Interviewer: The target is a gluconate 2-dehydrogenase subunit 3 family protein from Alphaproteobacteria: MSKPATAKLSADDRAIFGAIADFLVPKTAKMPAATEVGVAAGGIDDVLKFRPDLIEDFHRGLEKAKGLTGAKAAELLFETDKDAFGAVSLAASGAYYMSPKVRQIIGYPGQESLTYDNHETPDYLTNGMLERVARRGPTYKPTPR

The starting design is a 63-residue minibinder: SREEYLERLSQQTAMAVYQGESVEVILDLLERIIEGSGVREPRKSFLRFNELIEEIFDFNENN

Predicted starting complex, target first:
């Protein structure tokens, strides 16, 4: 009763989903595993709220995954039910990258720090992630003292 | 090539997350990655995506 906002996901459903999600998005040196950021606890509920069209395929995927490891479940769904695989995979990745913890690790600026014309050329933000833009040393420090 | 396509999608997705794009945009990009990959390819693409994020994270923190 305390977690009613879900599409009726049981604790077992969440554990199954978490195992698949941890297979798809495992822990790395700097990035947490999927369950470490709450994809199975609350993140999945947010995804299904935004994409209710996934709910049917998602539930079917979890039913087929019962009793399997996350890796075997993901392989089974991919081989035999691509729509369910797609729903579960999208739910896992979506919940992960929308999580507050992952956004904090990536350095997503808050609404207040993301001023609309803070930089007249925001292109450097889009390129800076993939290129070491000019070191940023001279002007990136937020200490204008 | 398909690998170049998936890498570009991964980079676009990383940027969308970084910029705080809407849930719909982020989910659409992720769905395209999943559709373009198999089970192991989606995991490989997500691992590559996280590697790119870690490089950016190290740059911002140490450089």
């Amino acid at each position: 009763m305390s977690k009613p906002a879900t599409a009726k996901l049981s604790a077992d459903d969440r554990a199954i989903f978490g195992a698949i999600a941890d297979f798809l998005v495992p822990k790395t040196a700097k990035m947490p595993a999927a369950t470490e950021v709450g994809v199975a606890a609350g993140g999945i509920d947010d995804v299904l709220k935004f994409r209710p069209d996934l709910i049917e395929d998602f539930h079917r995927g979890l039913e087929k995954a019962k009793g399997l490891t996350g890796a075997k479940a993901a392989e089974l769904l991919f081989e035999t039910d691509k729509d369910a695989f797609g729903a579960v995979s999208l739910a896992a990745s979506g919940a992960y990258y929308m999580s507050p913890k992952v956004r904090q690790i990536i350095g997503y600026p808050g609404q207040e720090s993301l001023t609309y014309d803070n930089h007249e050329t925001p292109d450097y933000l889009t390129n800076g992630m993939l290129e070491r833009v000019a070191r940023r040393g001279p002007t990136y420090k937020p200490t204008p003292r | 090539s398909r690998e170049e396509y998936l890498e570009r999608l991964s980079q676009q997705t990383a940027m969308a997350v970084y910029q705080g794009e809407s849930v719909e945009v982020i989910l659409d990009l992720l769905e395209r990655i999943i559709e373009g990959s198999g089970v192991r390819e989606p995991r490989k693409s997500f691992l590559r995506f996280n590697e790119l994020i870690e490089e950016i994270f190290d740059f911002n923190e140490n450089n």

How does it sit?

Designer: The structures are predictions, and every binding outcome is computed from them rather than measured. The binder's first helix brings Val17 and Tyr18 against target Ile106. Its second lays hydrophobic side chains along target Leu90, Tyr97 and Met98. Its third covers the target stretch from Phe23 to Met31 and also reaches Phe85 and Tyr97.

Interviewer: With that as the baseline, what does glutamine in place of Ile26 do in the binder's second helix?

Designer: Predicted affinity falls. Isoleucine only grazes target Met98 and Arg103, and the variant cannot be placed reliably, so contacts offer little explanation.

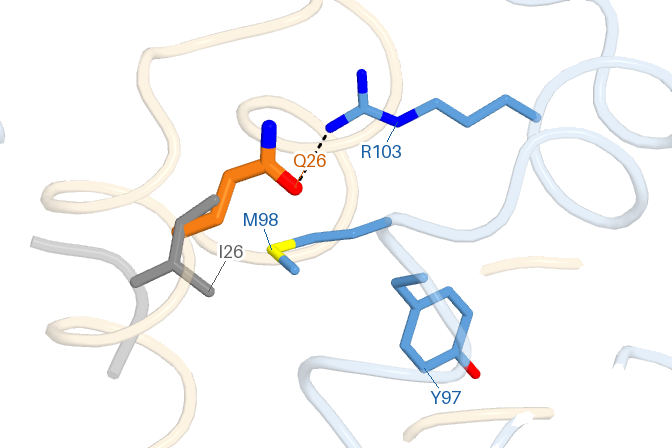
Glutamine (orange) in place of binder Ile26 (gray), with target Tyr97, Met98 and Arg103 in blue. Throughout, dashed lines are the polar contacts of just the one model drawn; the discussion ignores those that don't recur across predictions.

Interviewer: And glutamine in place of Ile56, in the third helix?

Designer: The computed result is about the same. Neither side chain keeps a contact with the target, although the pose shifts and some contacts change elsewhere.

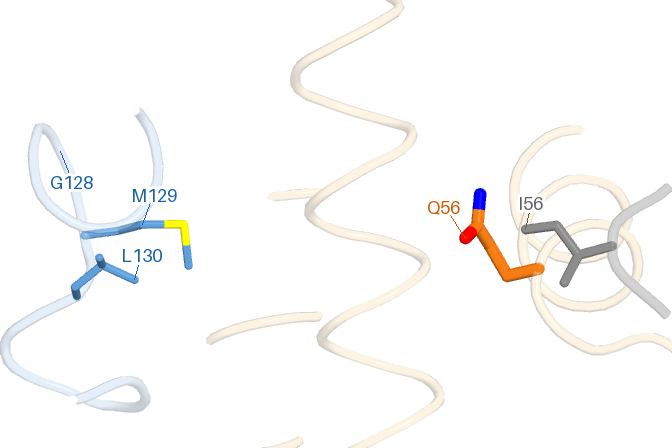
Glutamine in place of binder Ile56, with target Gly128, Met129 and Leu130.

Interviewer: What about isoleucine in place of Phe49, on that helix?

Designer: Predicted affinity rises sharply, and this becomes the baseline. Both residues rest against target Tyr97, but the binder resettles, gaining a hydrogen bond from its Phe46 backbone to Tyr97 while its Tyr18 leaves target Gly107. A smaller hydrophobic side chain may let the helix seat better.

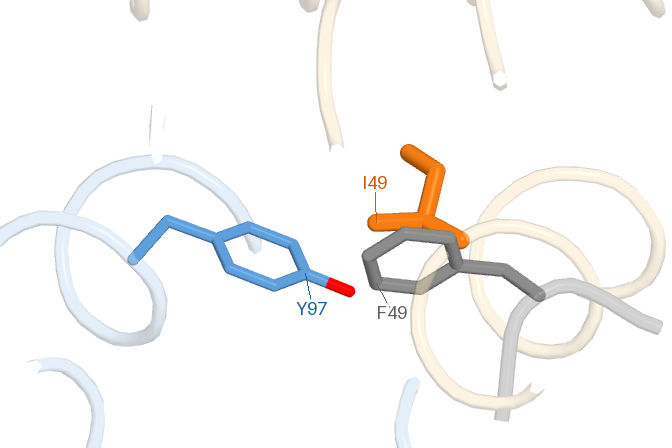
Isoleucine in place of binder Phe49, with target Tyr97.

Interviewer: How does arginine in place of binder Ile56 fare?

Designer: It performs much like the baseline in silico. As with isoleucine and glutamine, no lasting target contact forms, which probably explains the tolerance here.

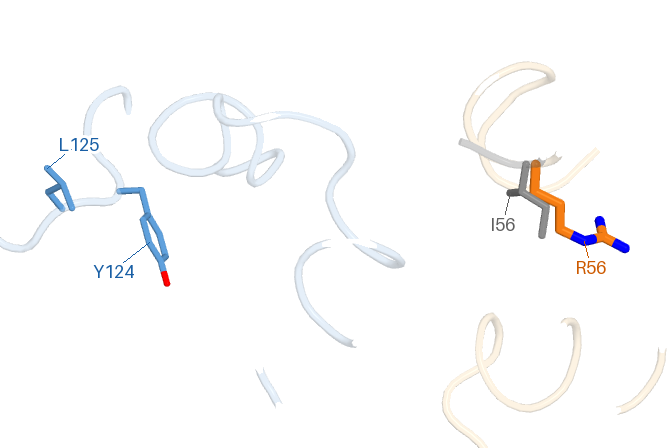
Arginine in place of binder Ile56, with target Tyr124 and Leu125.

Interviewer: And glycine in place of binder Ile49?

Designer: That is computed to be strongly unfavorable. Its contact with target Tyr97 disappears, and in the shifted pose binder Tyr18 and Ile53 lose target Ile106 and Met31, respectively. Glycine also tends to destabilize helices. The site seems to suit moderate hydrophobic bulk, so isoleucine stays.

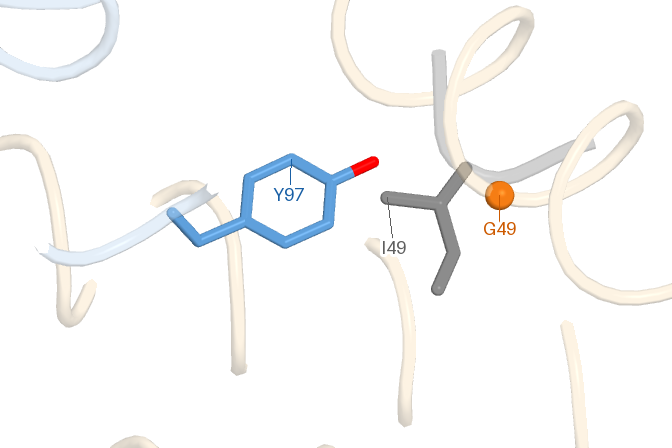
Glycine in place of binder Ile49, with target Tyr97.

Interviewer: In the second helix, what comes of isoleucine in place of Val23?

Designer: Predicted affinity holds about steady. Either residue meets target Phe50 and Met98, and the extra carbon finds no new partner.

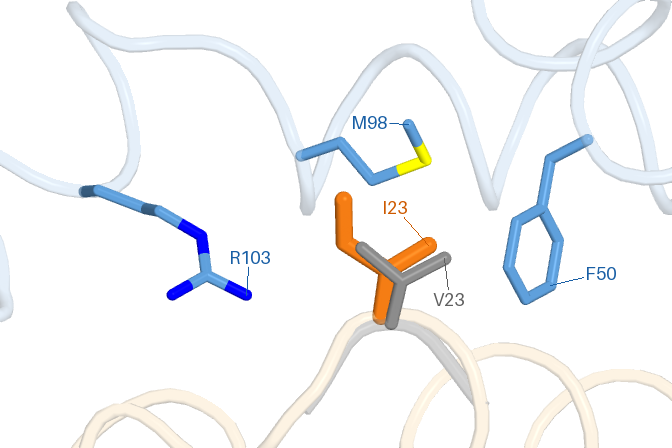
Isoleucine in place of binder Val23, with target Phe50, Met98 and Arg103.

Interviewer: Further along that helix, tyrosine in place of Leu30?

Designer: The variant underperforms badly in silico. Leucine lies against target Ser93 and Tyr97, whereas tyrosine yields no trustworthy pose. Its larger, polar-tipped ring may not fit, though that is only an inference.

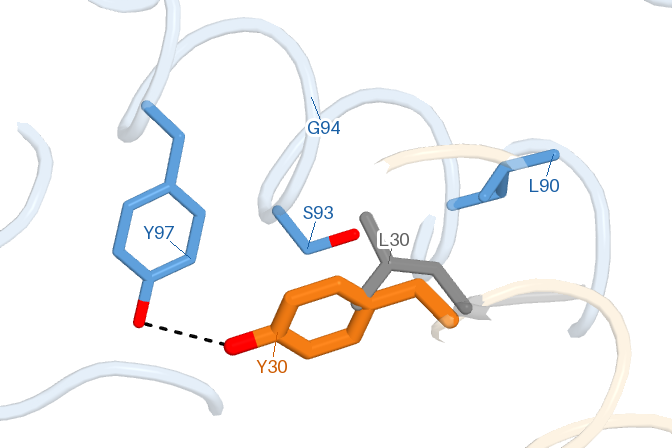
Tyrosine in place of binder Leu30, with target Leu90, Ser93, Gly94 and Tyr97.

Interviewer: What happens with leucine in place of Arg40, early in the third helix?

Designer: Little changes in the prediction. Both residues merely brush target Phe78, so exchanging charge for hydrophobicity apparently matters little at this edge.

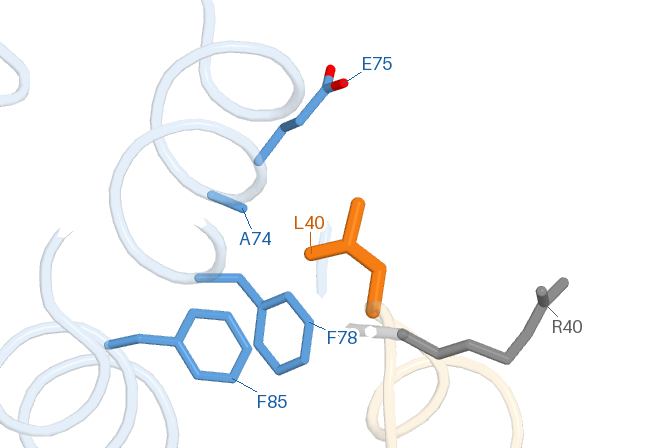
Leucine in place of binder Arg40, with target Ala74, Glu75, Phe78 and Phe85.

Interviewer: And tryptophan in place of binder Ile26?

Designer: Predicted affinity falls. Isoleucine skims target Tyr97 and Arg103 in this baseline, while tryptophan presses against Gly94, Tyr97 and Met98. The pose moves: binder Glu54 gains a hydrogen bond to the target's Met31 backbone, but binder Val17 loses target Ile106, and binder Phe46 loses its backbone bond to Tyr97. The ring's added contacts may not repay that disturbance. With glutamine also unfavorable, a medium-sized hydrophobic residue seems preferable.

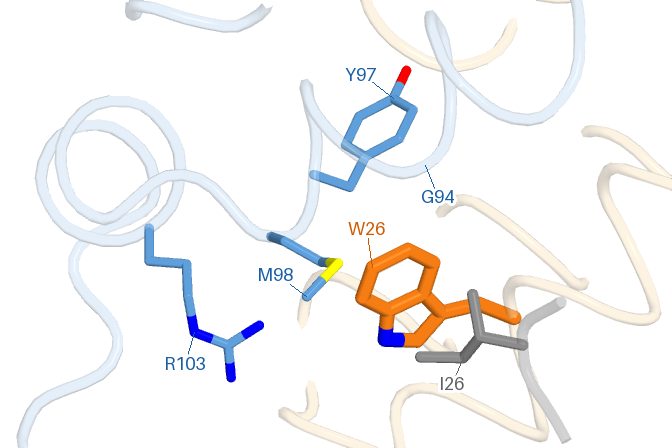
Tryptophan in place of binder Ile26, with target Gly94, Tyr97, Met98 and Arg103.

Interviewer: Nearby on the binder, what about alanine in place of Glu24?

Designer: It is computed to be roughly neutral. Alanine still touches target Phe50, suggesting the charge is dispensable, although binder Val17 slips away from target Ile106.

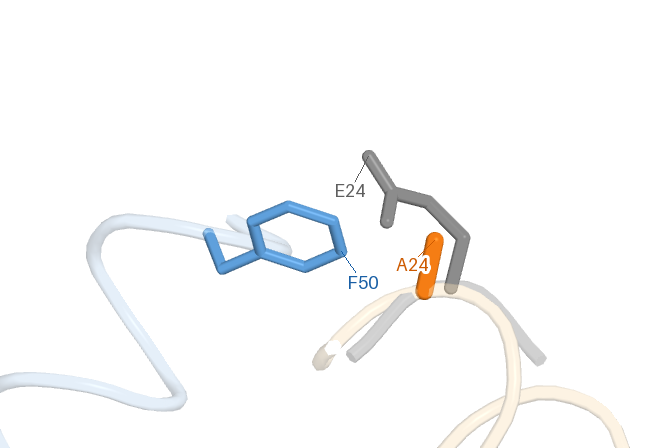
Alanine in place of binder Glu24, with target Phe50.

Interviewer: How about phenylalanine in place of Asn50, in the third helix?

Designer: It comes out about level in silico, so asparagine stays. Asparagine touches target Met31 and hydrogen-bonds to Tyr97. Phenylalanine reaches target Lys30, Met31 and Ile106, bonding to Tyr97 through its backbone. The pose shifts, and gains and losses elsewhere may cancel.

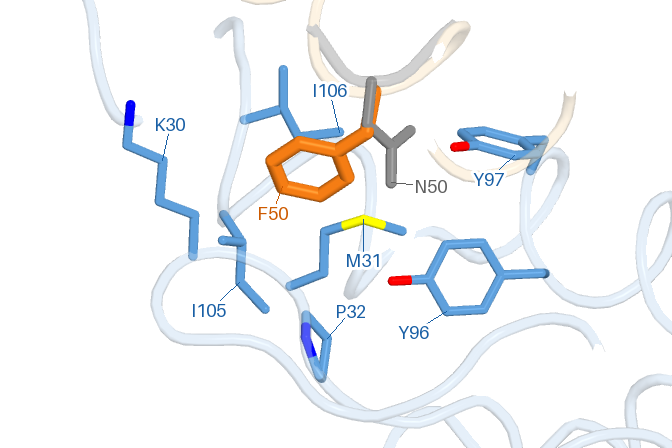
Phenylalanine in place of binder Asn50, the old binder overlaid on the new pose, with target Lys30, Met31, Tyr97 and Ile106.

Interviewer: And phenylalanine in place of Leu27, in the second?

Designer: Predicted affinity hardly moves. Leucine contacts target Phe50 and Leu90; the ring keeps Leu90 and reaches Val47, Arg51, Gly94 and Met98. Binder Glu54 gains a hydrogen bond while binder Phe46 loses one, so the broader contact may amount to an even trade.

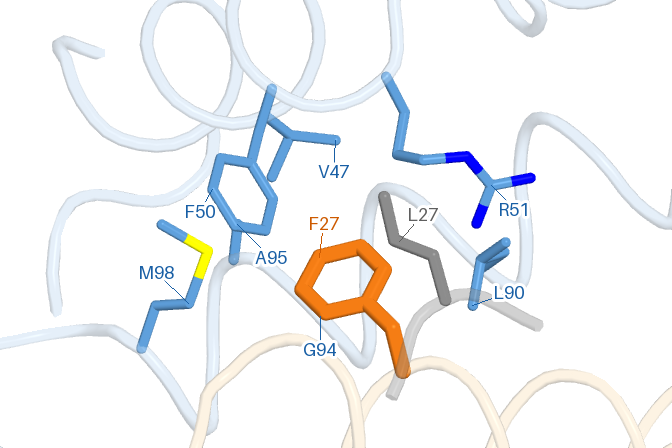
Phenylalanine in place of binder Leu27, with target Val47, Phe50, Arg51, Leu90 and Met98.

Interviewer: What does valine in place of Pro42 do in the third helix?

Designer: It outperforms the baseline by a wide margin in silico and is carried forward with Ile49. Valine keeps proline's contact with target Phe85, and the pose adjusts so that binder Val39 meets target Phe23, Ala74 and Phe85. Proline constrains the backbone and lacks an amide hydrogen, so removing it may let this end of the helix settle onto the hydrophobic patch.

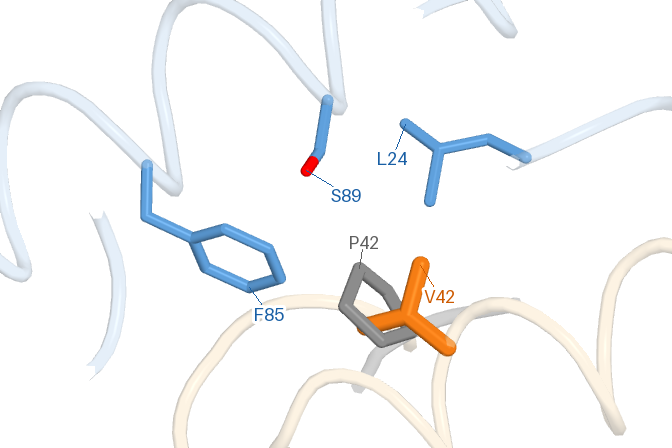
Valine in place of binder Pro42, with target Leu24, Phe85 and Ser89.

Interviewer: And valine in place of binder Asn50?

Designer: This replacement is computed to be unfavorable. Asparagine now hydrogen-bonds to target Tyr96 and Tyr97; valine, in a shifted pose, retains only the contact with target Met31. Phenylalanine kept a backbone bond and covered more surface, compensation that valine appears to lack.

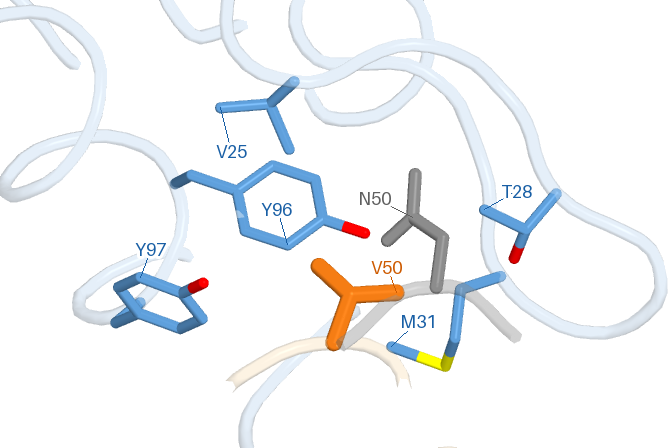
Valine in place of binder Asn50, with target Met31, Tyr96 and Tyr97.

Interviewer: What about isoleucine in place of Phe57, further along that helix?

Designer: Predicted affinity rises, and the replacement joins the baseline. Phenylalanine leans on target Lys30, whereas isoleucine meets target Ile106 as the pose shifts. That fully hydrophobic partner is plausibly a better match.

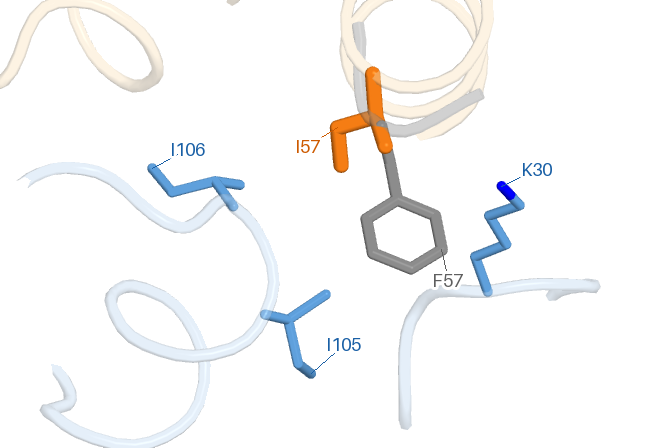
Isoleucine in place of binder Phe57, with target Lys30, Ile105 and Ile106.

Interviewer: And lysine in place of Glu31, in the second helix?

Designer: The computed outcome is essentially unchanged, and glutamate stays. A salt bridge with target Arg51 gives way to neighboring positive charges, while contact with target Leu90 survives a shift in pose. The contacts do not explain why this reversal is tolerated.

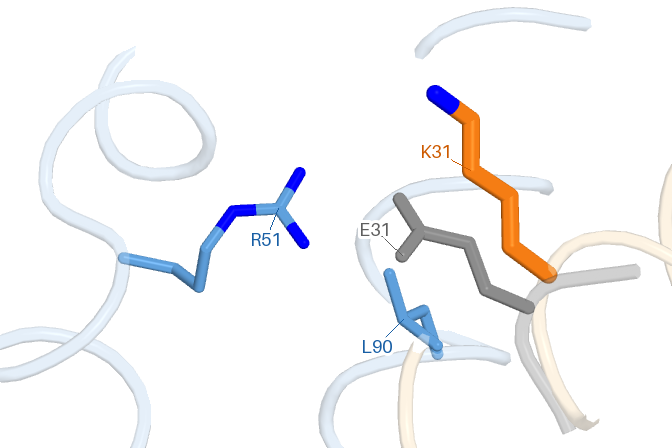
Lysine in place of binder Glu31, with target Arg51 and Leu90.

Interviewer: Which design ranks highest overall?

Designer: The one carrying Val42, Ile49 and Ile57: SREEYLERLSQQTAMAVYQGESVEVILDLLERIIEGSGVREVRKSFLRINELIEEIIDFNENN

It far outperforms the starting design in silico, and its interface is predicted with confidence.

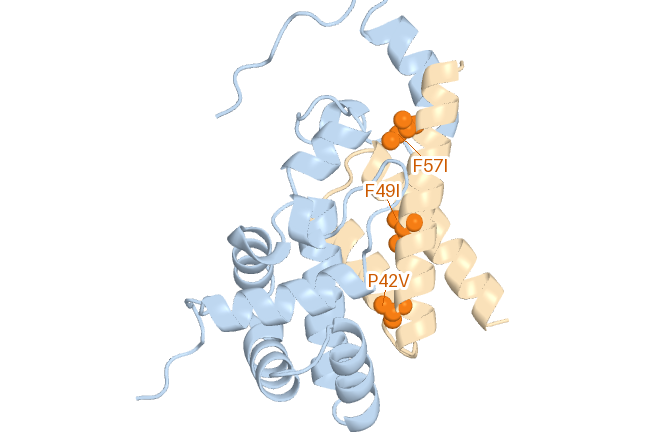
The final complex, with the target pale blue, the binder pale orange, and binder Val42, Ile49 and Ile57 as orange spheres.

Interviewer: So what does this target want from a binder?

Designer: The predictions favor a broad hydrophobic face built mostly from moderate-sized aliphatic side chains. Binder Val17, Leu30, Ile49 and Ile53 gather around target Tyr97. Binder Val39 and Val42 cover target Phe85, binder Leu27 and Ile34 meet target Leu90, and binder Ile57 reaches target Ile106. The binder's aromatic Phe46 lies against target Leu24 and Val25.

Polar contacts complete the modelled interface. Binder Asn50 bonds to target Tyr96 and Tyr97, binder Arg43 and Glu54 bond to the target's backbone, and binder Asp58 and Glu61 pair with target Lys30, though of these only position 50 is varied.

In the binder, the predictions disfavor proline at 42, glycine or phenylalanine at 49, tyrosine at 30, glutamine or tryptophan at 26, and valine at 50, and they prefer isoleucine to phenylalanine at 57. They favor side chains that fit the surface over ones that simply touch more of it.